# Reading a minibinder's interface with a DUF493 protein

The starting design is a helical minibinder of 94 residues, modelled against a DUF493 domain-containing protein from Campylobacterales.

Target sequence: MIDLSKETLALNYPCTWIYKLVCHHEKDIKEIVVDVLKTREHSVKESKTSSKGKYKSYSLELLVHNEDDRKELYKLLSDHEHIKMII

Starting binder: GDEEFENYEFLEDFIENILEELLEELERSPSTPEAIRVLEALQRLLQQVPEYFEDNPEVRERAVKTLEKTIKRQPGMPKKNKKAFLSLIRKLKQ

Predicted starting complex, target first:
Amino acid sequence: MIDLSKETLALNYPCTWIYKLVCHHEKDIKEIVVDVLKTREHSVKESKTSSKGKYKSYSLELLVHNEDDRKELYKLLSDHEHIKMII
Amino acid sequence: GDEEFENYEFLEDFIENILEELLEELERSPSTPEAIRVLEALQRLLQQVPEYFEDNPEVRERAVKTLEKTIKRQPGMPKKNKKAFLSLIRKLKQ
Repeated sequence: MIDLSKETLALNYPCTWIYKLVCHHEKDIKEIVVDVLKTREHSVKESKTSSKGKYKSYSLELLVHNEDDRKELYKLLSDHEHIKMII
Repeated sequence: GDEEFENYEFLEDFIENILEELLEELERSPSTPEAIRVLEALQRLLQQVPEYFEDNPEVRERAVKTLEKTIKRQPGMPKKNKKAFLSLIRKLKQ
């Protein structure tokens, strides 16, 4: 059996996670995020505005329940047609 | 999201800022959760914008050194995490 204290300390779920999103400046980030998250509680804040870019970046913060949830959310956000980049 | 960006210059400001933040987090001797988050973010950047790393070898070198230091500082790192760190280091050295 692997040392559970070390494996558990990697991430204690549920935990707050942050995704960095990049979208075209004309897109409504709140609509995009609700399209993916439906009724899940979250906060979205613009993290950087580029004076030259046609893109904006955002920080999406929410509670993730386990590793599968975190990875599924990443995939759903990554697959969204209006999300240009997710980190 | 499965396709690589055609050209990273439209995103360069974001890539540079995000990358600097990620490496600074590792350099500050992060907790294990922080290290996992940074590892995943670096993997995603390398996958999405490999040309940024090709064009900026000093950034690749810093990333490799920082990742190697993270492993050295955490001898109790779970084997799965260590394998992922080593895999990323290998890709960055290519």

On the binder's first helix, F10, L11 and F14 gather around target Y55, while E21 forms a salt bridge with target K20. On its second helix, P33 rests on target L11, R37 on W17, and R44 and L45 on I87. Binder E40 pairs with target R70, and binder Q48 hydrogen-bonds to the backbone of target I86.

All structures and binding changes here are computational predictions, not experimental observations. Each candidate is compared with the parent sequence, the best design up to that point.

## The two main helices

Would L11V+I36V bind the target any differently from the parent sequence? No, predicted binding is essentially the same, so the parent stays. Shortening binder L11 gives up its contact with target Y55. Binder I36 only grazes target A10, whereas V36 settles against target L9, L11 and W17. The loss and the gain may offset each other.

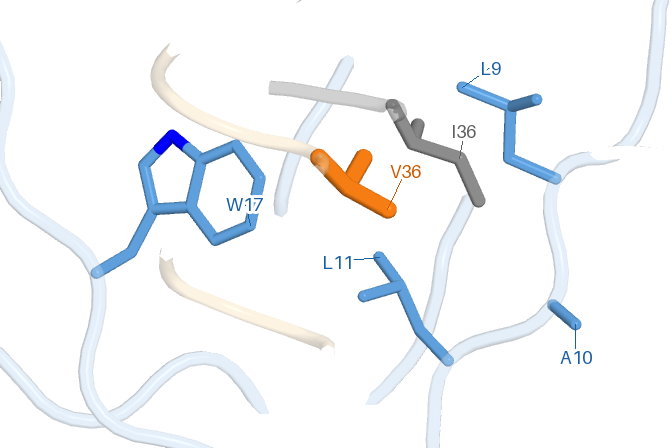
I36V beside target L9, A10, L11 and W17, with the old side chain gray, the new one orange and target residues blue. Only one of the repeated predictions is pictured each time, with dashes for its possible hydrogen bonds; the description keeps to bonds found in a majority of the models.

Would E4S+T32E+Q48N be preferred for engaging the target? No, the parent sequence is predicted to bind better. Binder S4 brushes target K84, and E32 makes no lasting contact. Binder N48, a carbon shorter than glutamine, loses the hydrogen bond to target I86. The binder also shifts, taking its F14 off target Y55, so several losses could contribute.

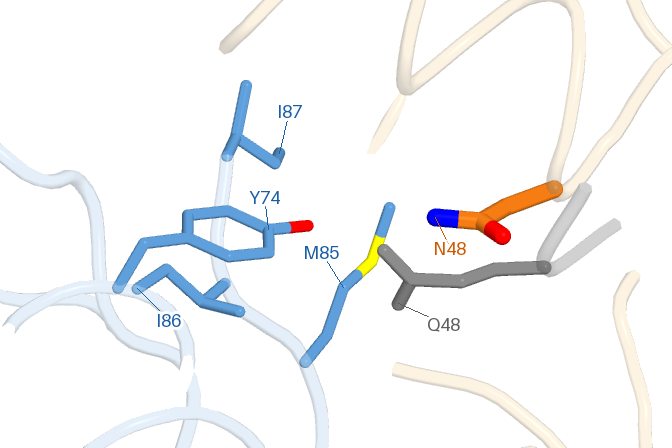
Q48N with target Y74, M85, I86 and I87.

How does F10K+Q48H change binding? It leaves predicted binding about as it is, and is set aside. Binder position 10 trades target Y55 for K54, and H48 loses the bond to target I86. In the shifted pose, binder E40 and N81 gain target L9, perhaps compensating. Losing the Q48 bond therefore need not weaken a design overall.

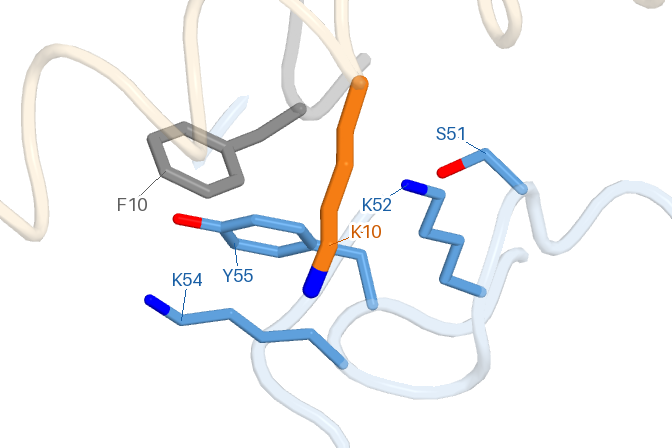
F10K with target S51, K52, K54 and Y55.

Is F5E+T32E likely to make the binder stickier? Yes, the prediction improves, and this becomes the parent sequence. Neither new glutamate holds a steady target contact, so direct contacts do not explain the gain. Elsewhere, binder F10, I15 and E40 pick up target K52, M85 and W17, respectively, while binder P33 loosens from target L11. The effect may be indirect.

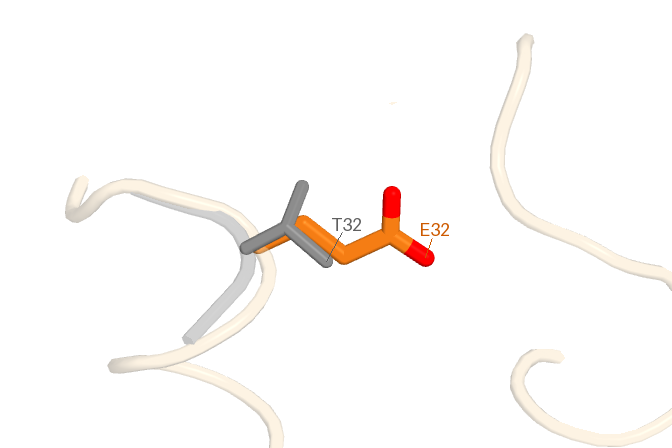
T32E, with the old binder laid onto the new pose and no target residue close enough to draw.

Would F10K+P33E+R44I alter the binder's hold? No, its computed binding is about level with the parent sequence, which is kept. Binder K10 only skims target K54 and Y55, where phenylalanine packs, and E33 remains a light contact. Binder I44 lies against target Y74 and I87 and removes a positive charge near target R70. That relief might balance the lost aromatic packing.

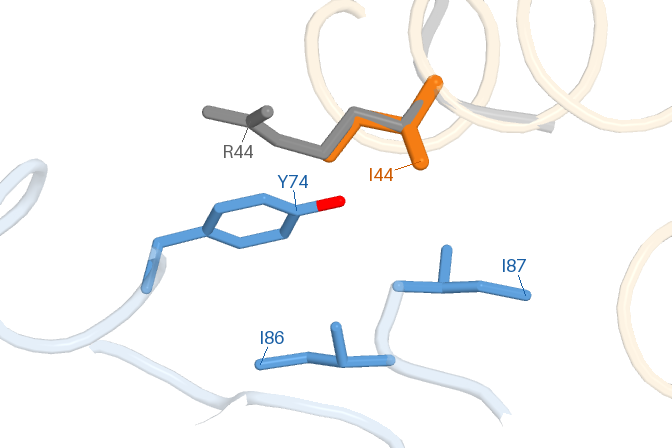
R44I with target Y74, I86 and I87.

## The helix faces and the target's N-terminal loop

Would L11M+L39M+N81D engage the target better? No, the model favors the parent sequence. Binder M11 leaves target K84 for V22, Y55 and M85, while binder I15 loses M85 and binder F10 loses target K54. Binder M39 still just grazes target L9, and D81 keeps asparagine's bond to the backbone of target A10. Rearranged packing along the first helix is one possible cost.

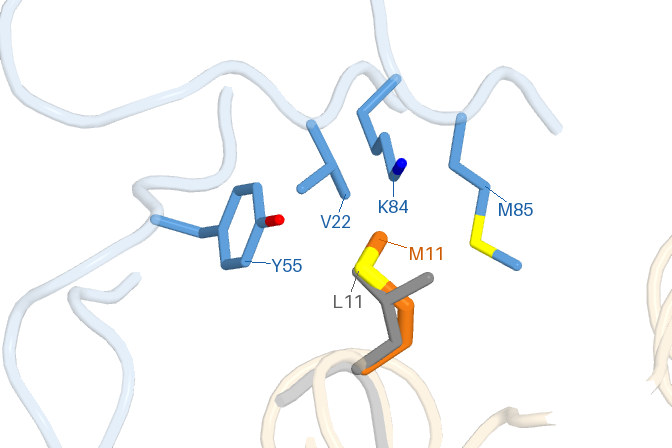
L11M with target V22, Y55, K84 and M85.

What does I36T+R37D+N81V do to binding? It severely erodes predicted binding and is dropped. No reliable bound arrangement emerges, leaving only the old contacts to interpret. Binder I36 covers target L9 and L11, R37 lies on target W17 and I18, and N81 bonds to the backbone of target A10. Putting polar groups against the hydrophobic residues, or removing that bond with valine, could each be costly.

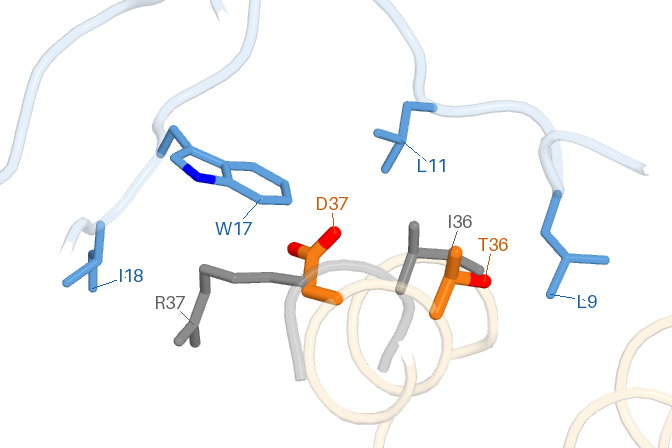
R37D and I36T with target L9, L11, W17 and I18.

Is I18N+R37Y likely to be stickier? No, it is predicted to be less sticky, and the parent sequence stands. Binder N18 brings a polar amide against hydrophobic target I87. Binder Y37 keeps target W17 and bonds to the backbone of I87, but gives up target I18, while binder E40 moves from W17 to L9. The bulky ring may suit this strand poorly, though its effect cannot be separated from that of I18N.

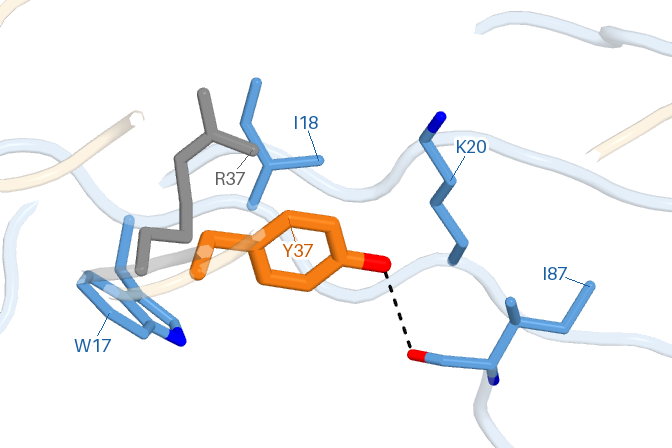
R37Y with target W17, I18, K20 and I87.

Would I18L+E21F+I36N bind any differently? Yes, far more weakly in the prediction, so it is discarded. The model cannot place it with confidence. Binder I18 has only light contacts to lose, but E21F removes the salt bridge to target K20, and I36N puts an amide where isoleucine covers target L9 and L11. Like I36T, this suggests that position 36 needs a nonpolar side chain, although neither change is tested alone.

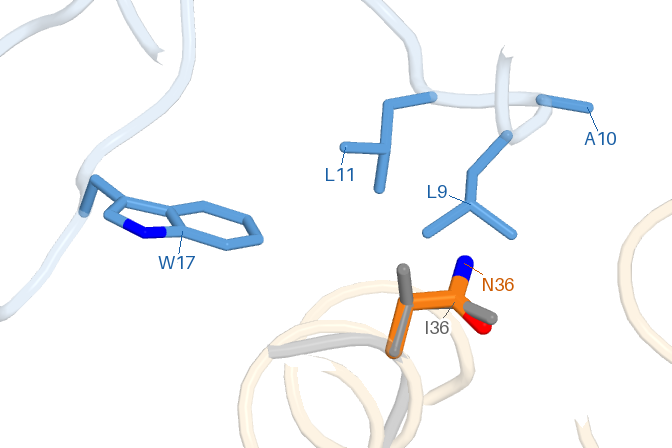
I36N, laid onto the earlier design's pose, with target L9, A10, L11 and W17.

## The target's strands and neighboring loops

Would A41I+V49W be preferred over the parent sequence? No, the parent is expected to bind better and is retained. Both larger binder side chains gain packing, I41 on target I87 and W49 on target M85 and I87. However, the pose moves, with binder F10 leaving target K52 and K54 and binder F14 leaving K48. The added bulk may displace the first helix.

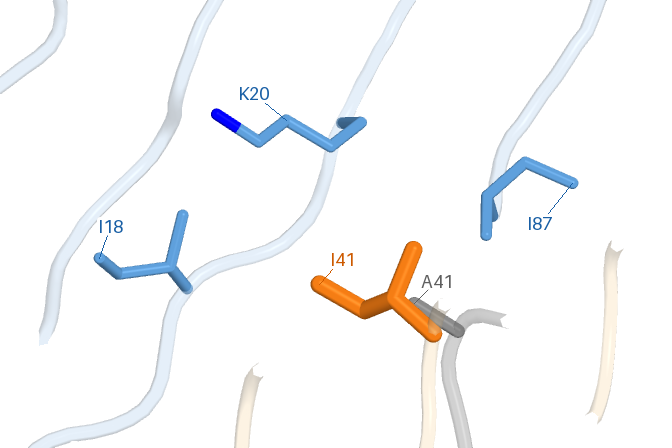
A41I with target I18, K20 and I87.

How does N7D+R37N affect binding? It greatly boosts predicted binding and becomes the parent sequence. Binder N7 merely brushes target K84, but D7 forms salt bridges with K54 and K84 and a hydrogen bond with Y55. Binder N37 keeps arginine's contact with target W17 and adds a bond to the backbone of target I18.

Both changes look well matched: an acid meets lysines, and a compact amide meets a strand's backbone. Unlike aspartate, asparagine is neutral and can donate hydrogen bonds, and it is much smaller than tyrosine. Still, the two changes share the credit.

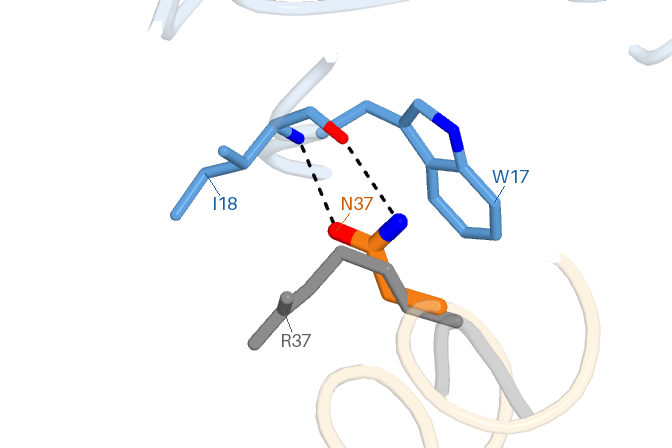
R37N with target W17 and I18.

Is P33R+P78K+K83R likely to make the binder stickier? Yes, computed binding improves, and all three changes carry forward. Binder P33 only skims target L11 and W17, whereas R33 reaches target C15 and T16 and bonds to the T16 backbone. Binder K78 keeps proline's contact with target A10 and adds a hydrogen bond to N12. Position 83 has no steady contact before or after. The gain plausibly comes from long hydrogen-bond donors replacing prolines.

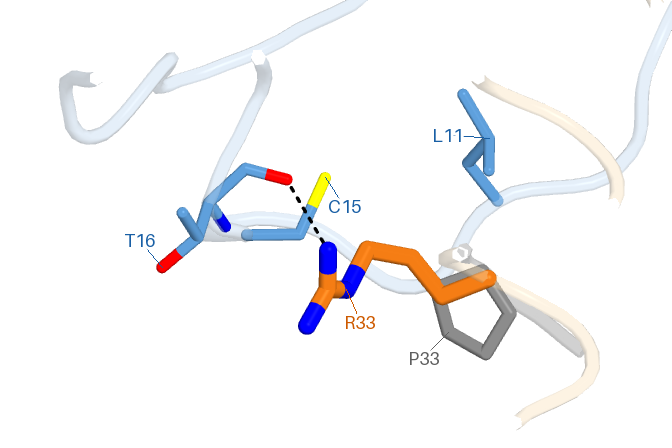
P33R with target L11, C15 and T16.

Would F10D+I36V+R44K change how tightly the binder holds? No, the prediction is essentially unchanged, and the parent sequence remains. Binder D10 exchanges packing on target K54 and Y55 for hydrogen bonds to target S50 and the backbone of S51, K52 and K54. Binder V36 keeps target L9 and L11, while K44 packs on target Y74 and I87 without arginine's bond to Y74. Polar bonds may simply substitute for aromatic packing at position 10.

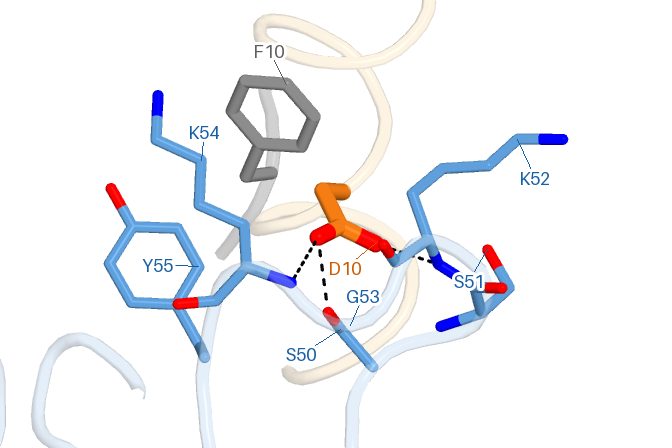
F10D with target S50, S51, K52, G53, K54 and Y55.

Would F14I+I36V be preferred for engaging the target? Yes, it is predicted to bind better and becomes the parent sequence. Binder I14 keeps target Y55 and K56 but trades S50 for V22 and S57, and binder I18 also gains S57. The smaller, branched side chain may seat the helix better on the strands. Binder V36 retains isoleucine's contacts and appears in two earlier ties, making F14I the likelier contributor, though it is not isolated.

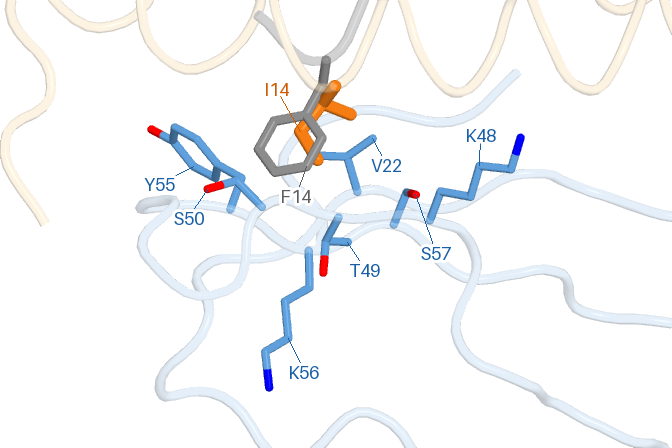
F14I with target V22, K48, T49, S50, Y55, K56 and S57.

What does F10D+Q43R+R44N do to binding? Predicted binding stays about level, so it is not adopted. Binder D10 again swaps aromatic packing for bonds to the target's S50 loop. Binder R43 reaches the backbone of target E7, where glutamine has no steady contact, and N44 keeps target Y74 and I87 without a like charge near R70. Binder D7, however, loses its salt bridge to target K84, possibly cancelling any gain.

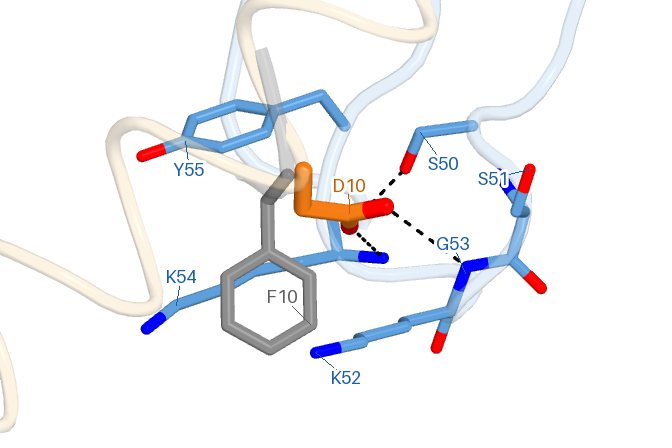
F10D with target S50, S51, K52, G53, K54 and Y55.

Is E3D+V49T+K80R likely to be stickier? No, the model expects little difference, and the parent sequence is kept. Binder position 3 has no steady contact with either acid. Binder T49 sits more lightly than valine on target M85, while R80 sits more firmly than lysine on target A10. These modest adjustments seem to have little net effect.

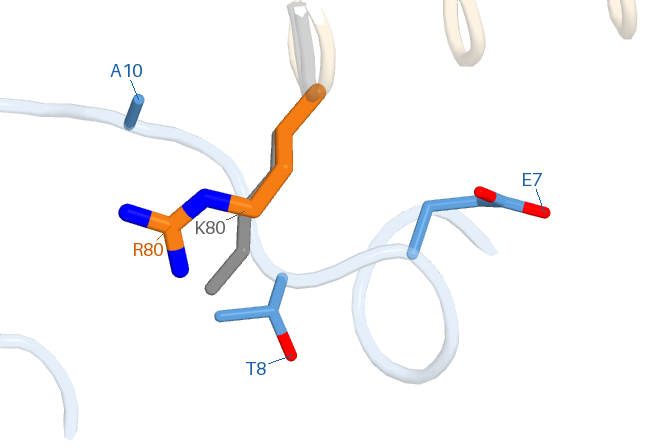
K80R with target E7, T8 and A10.

## What the target asks of a binder

The best design carries F5E+N7D+F14I+T32E+P33R+I36V+R37N+P78K+K83R. It is predicted to bind far better than the start, with a confidently modelled interface.

Final binder: GDEEEEDYEFLEDIIENILEELLEELERSPSEREAVNVLEALQRLLQQVPEYFEDNPEVRERAVKTLEKTIKRQPGMKKKNKRAFLSLIRKLKQ

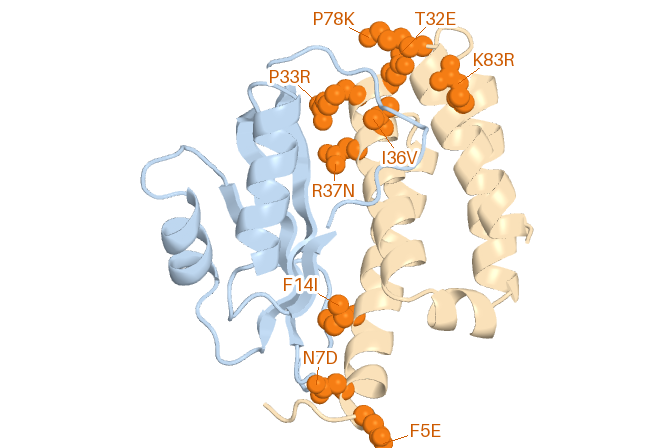
The whole final complex, with the target pale blue, the binder pale orange and side chains that differ from the start as orange spheres.

On the binder's first helix, the predictions favor an acid at 7 between target K54 and K84, a branched hydrophobic residue at 14 against target V22 and Y55, and a retained glutamate at 21 facing target K20. On the second, they favor arginine at 33 and asparagine at 37 for bonding to the target's strand backbone, with valine or isoleucine at 36 covering target L9 and L11. Binder E40 keeps its pairing with target R70, while hydrogen-bond donors K78 and N81 engage target N12 and A10. Binder positions 10 and 44 accept varied chemistry.

Since every change comes in combination, the cautions are inferences too. The predictions disfavor candidates with a polar residue at binder position 36, aspartate or tyrosine at 37, replacements for binder I18, E21 or N81, or extra bulk at both 41 and 49 beside target M85 and I87.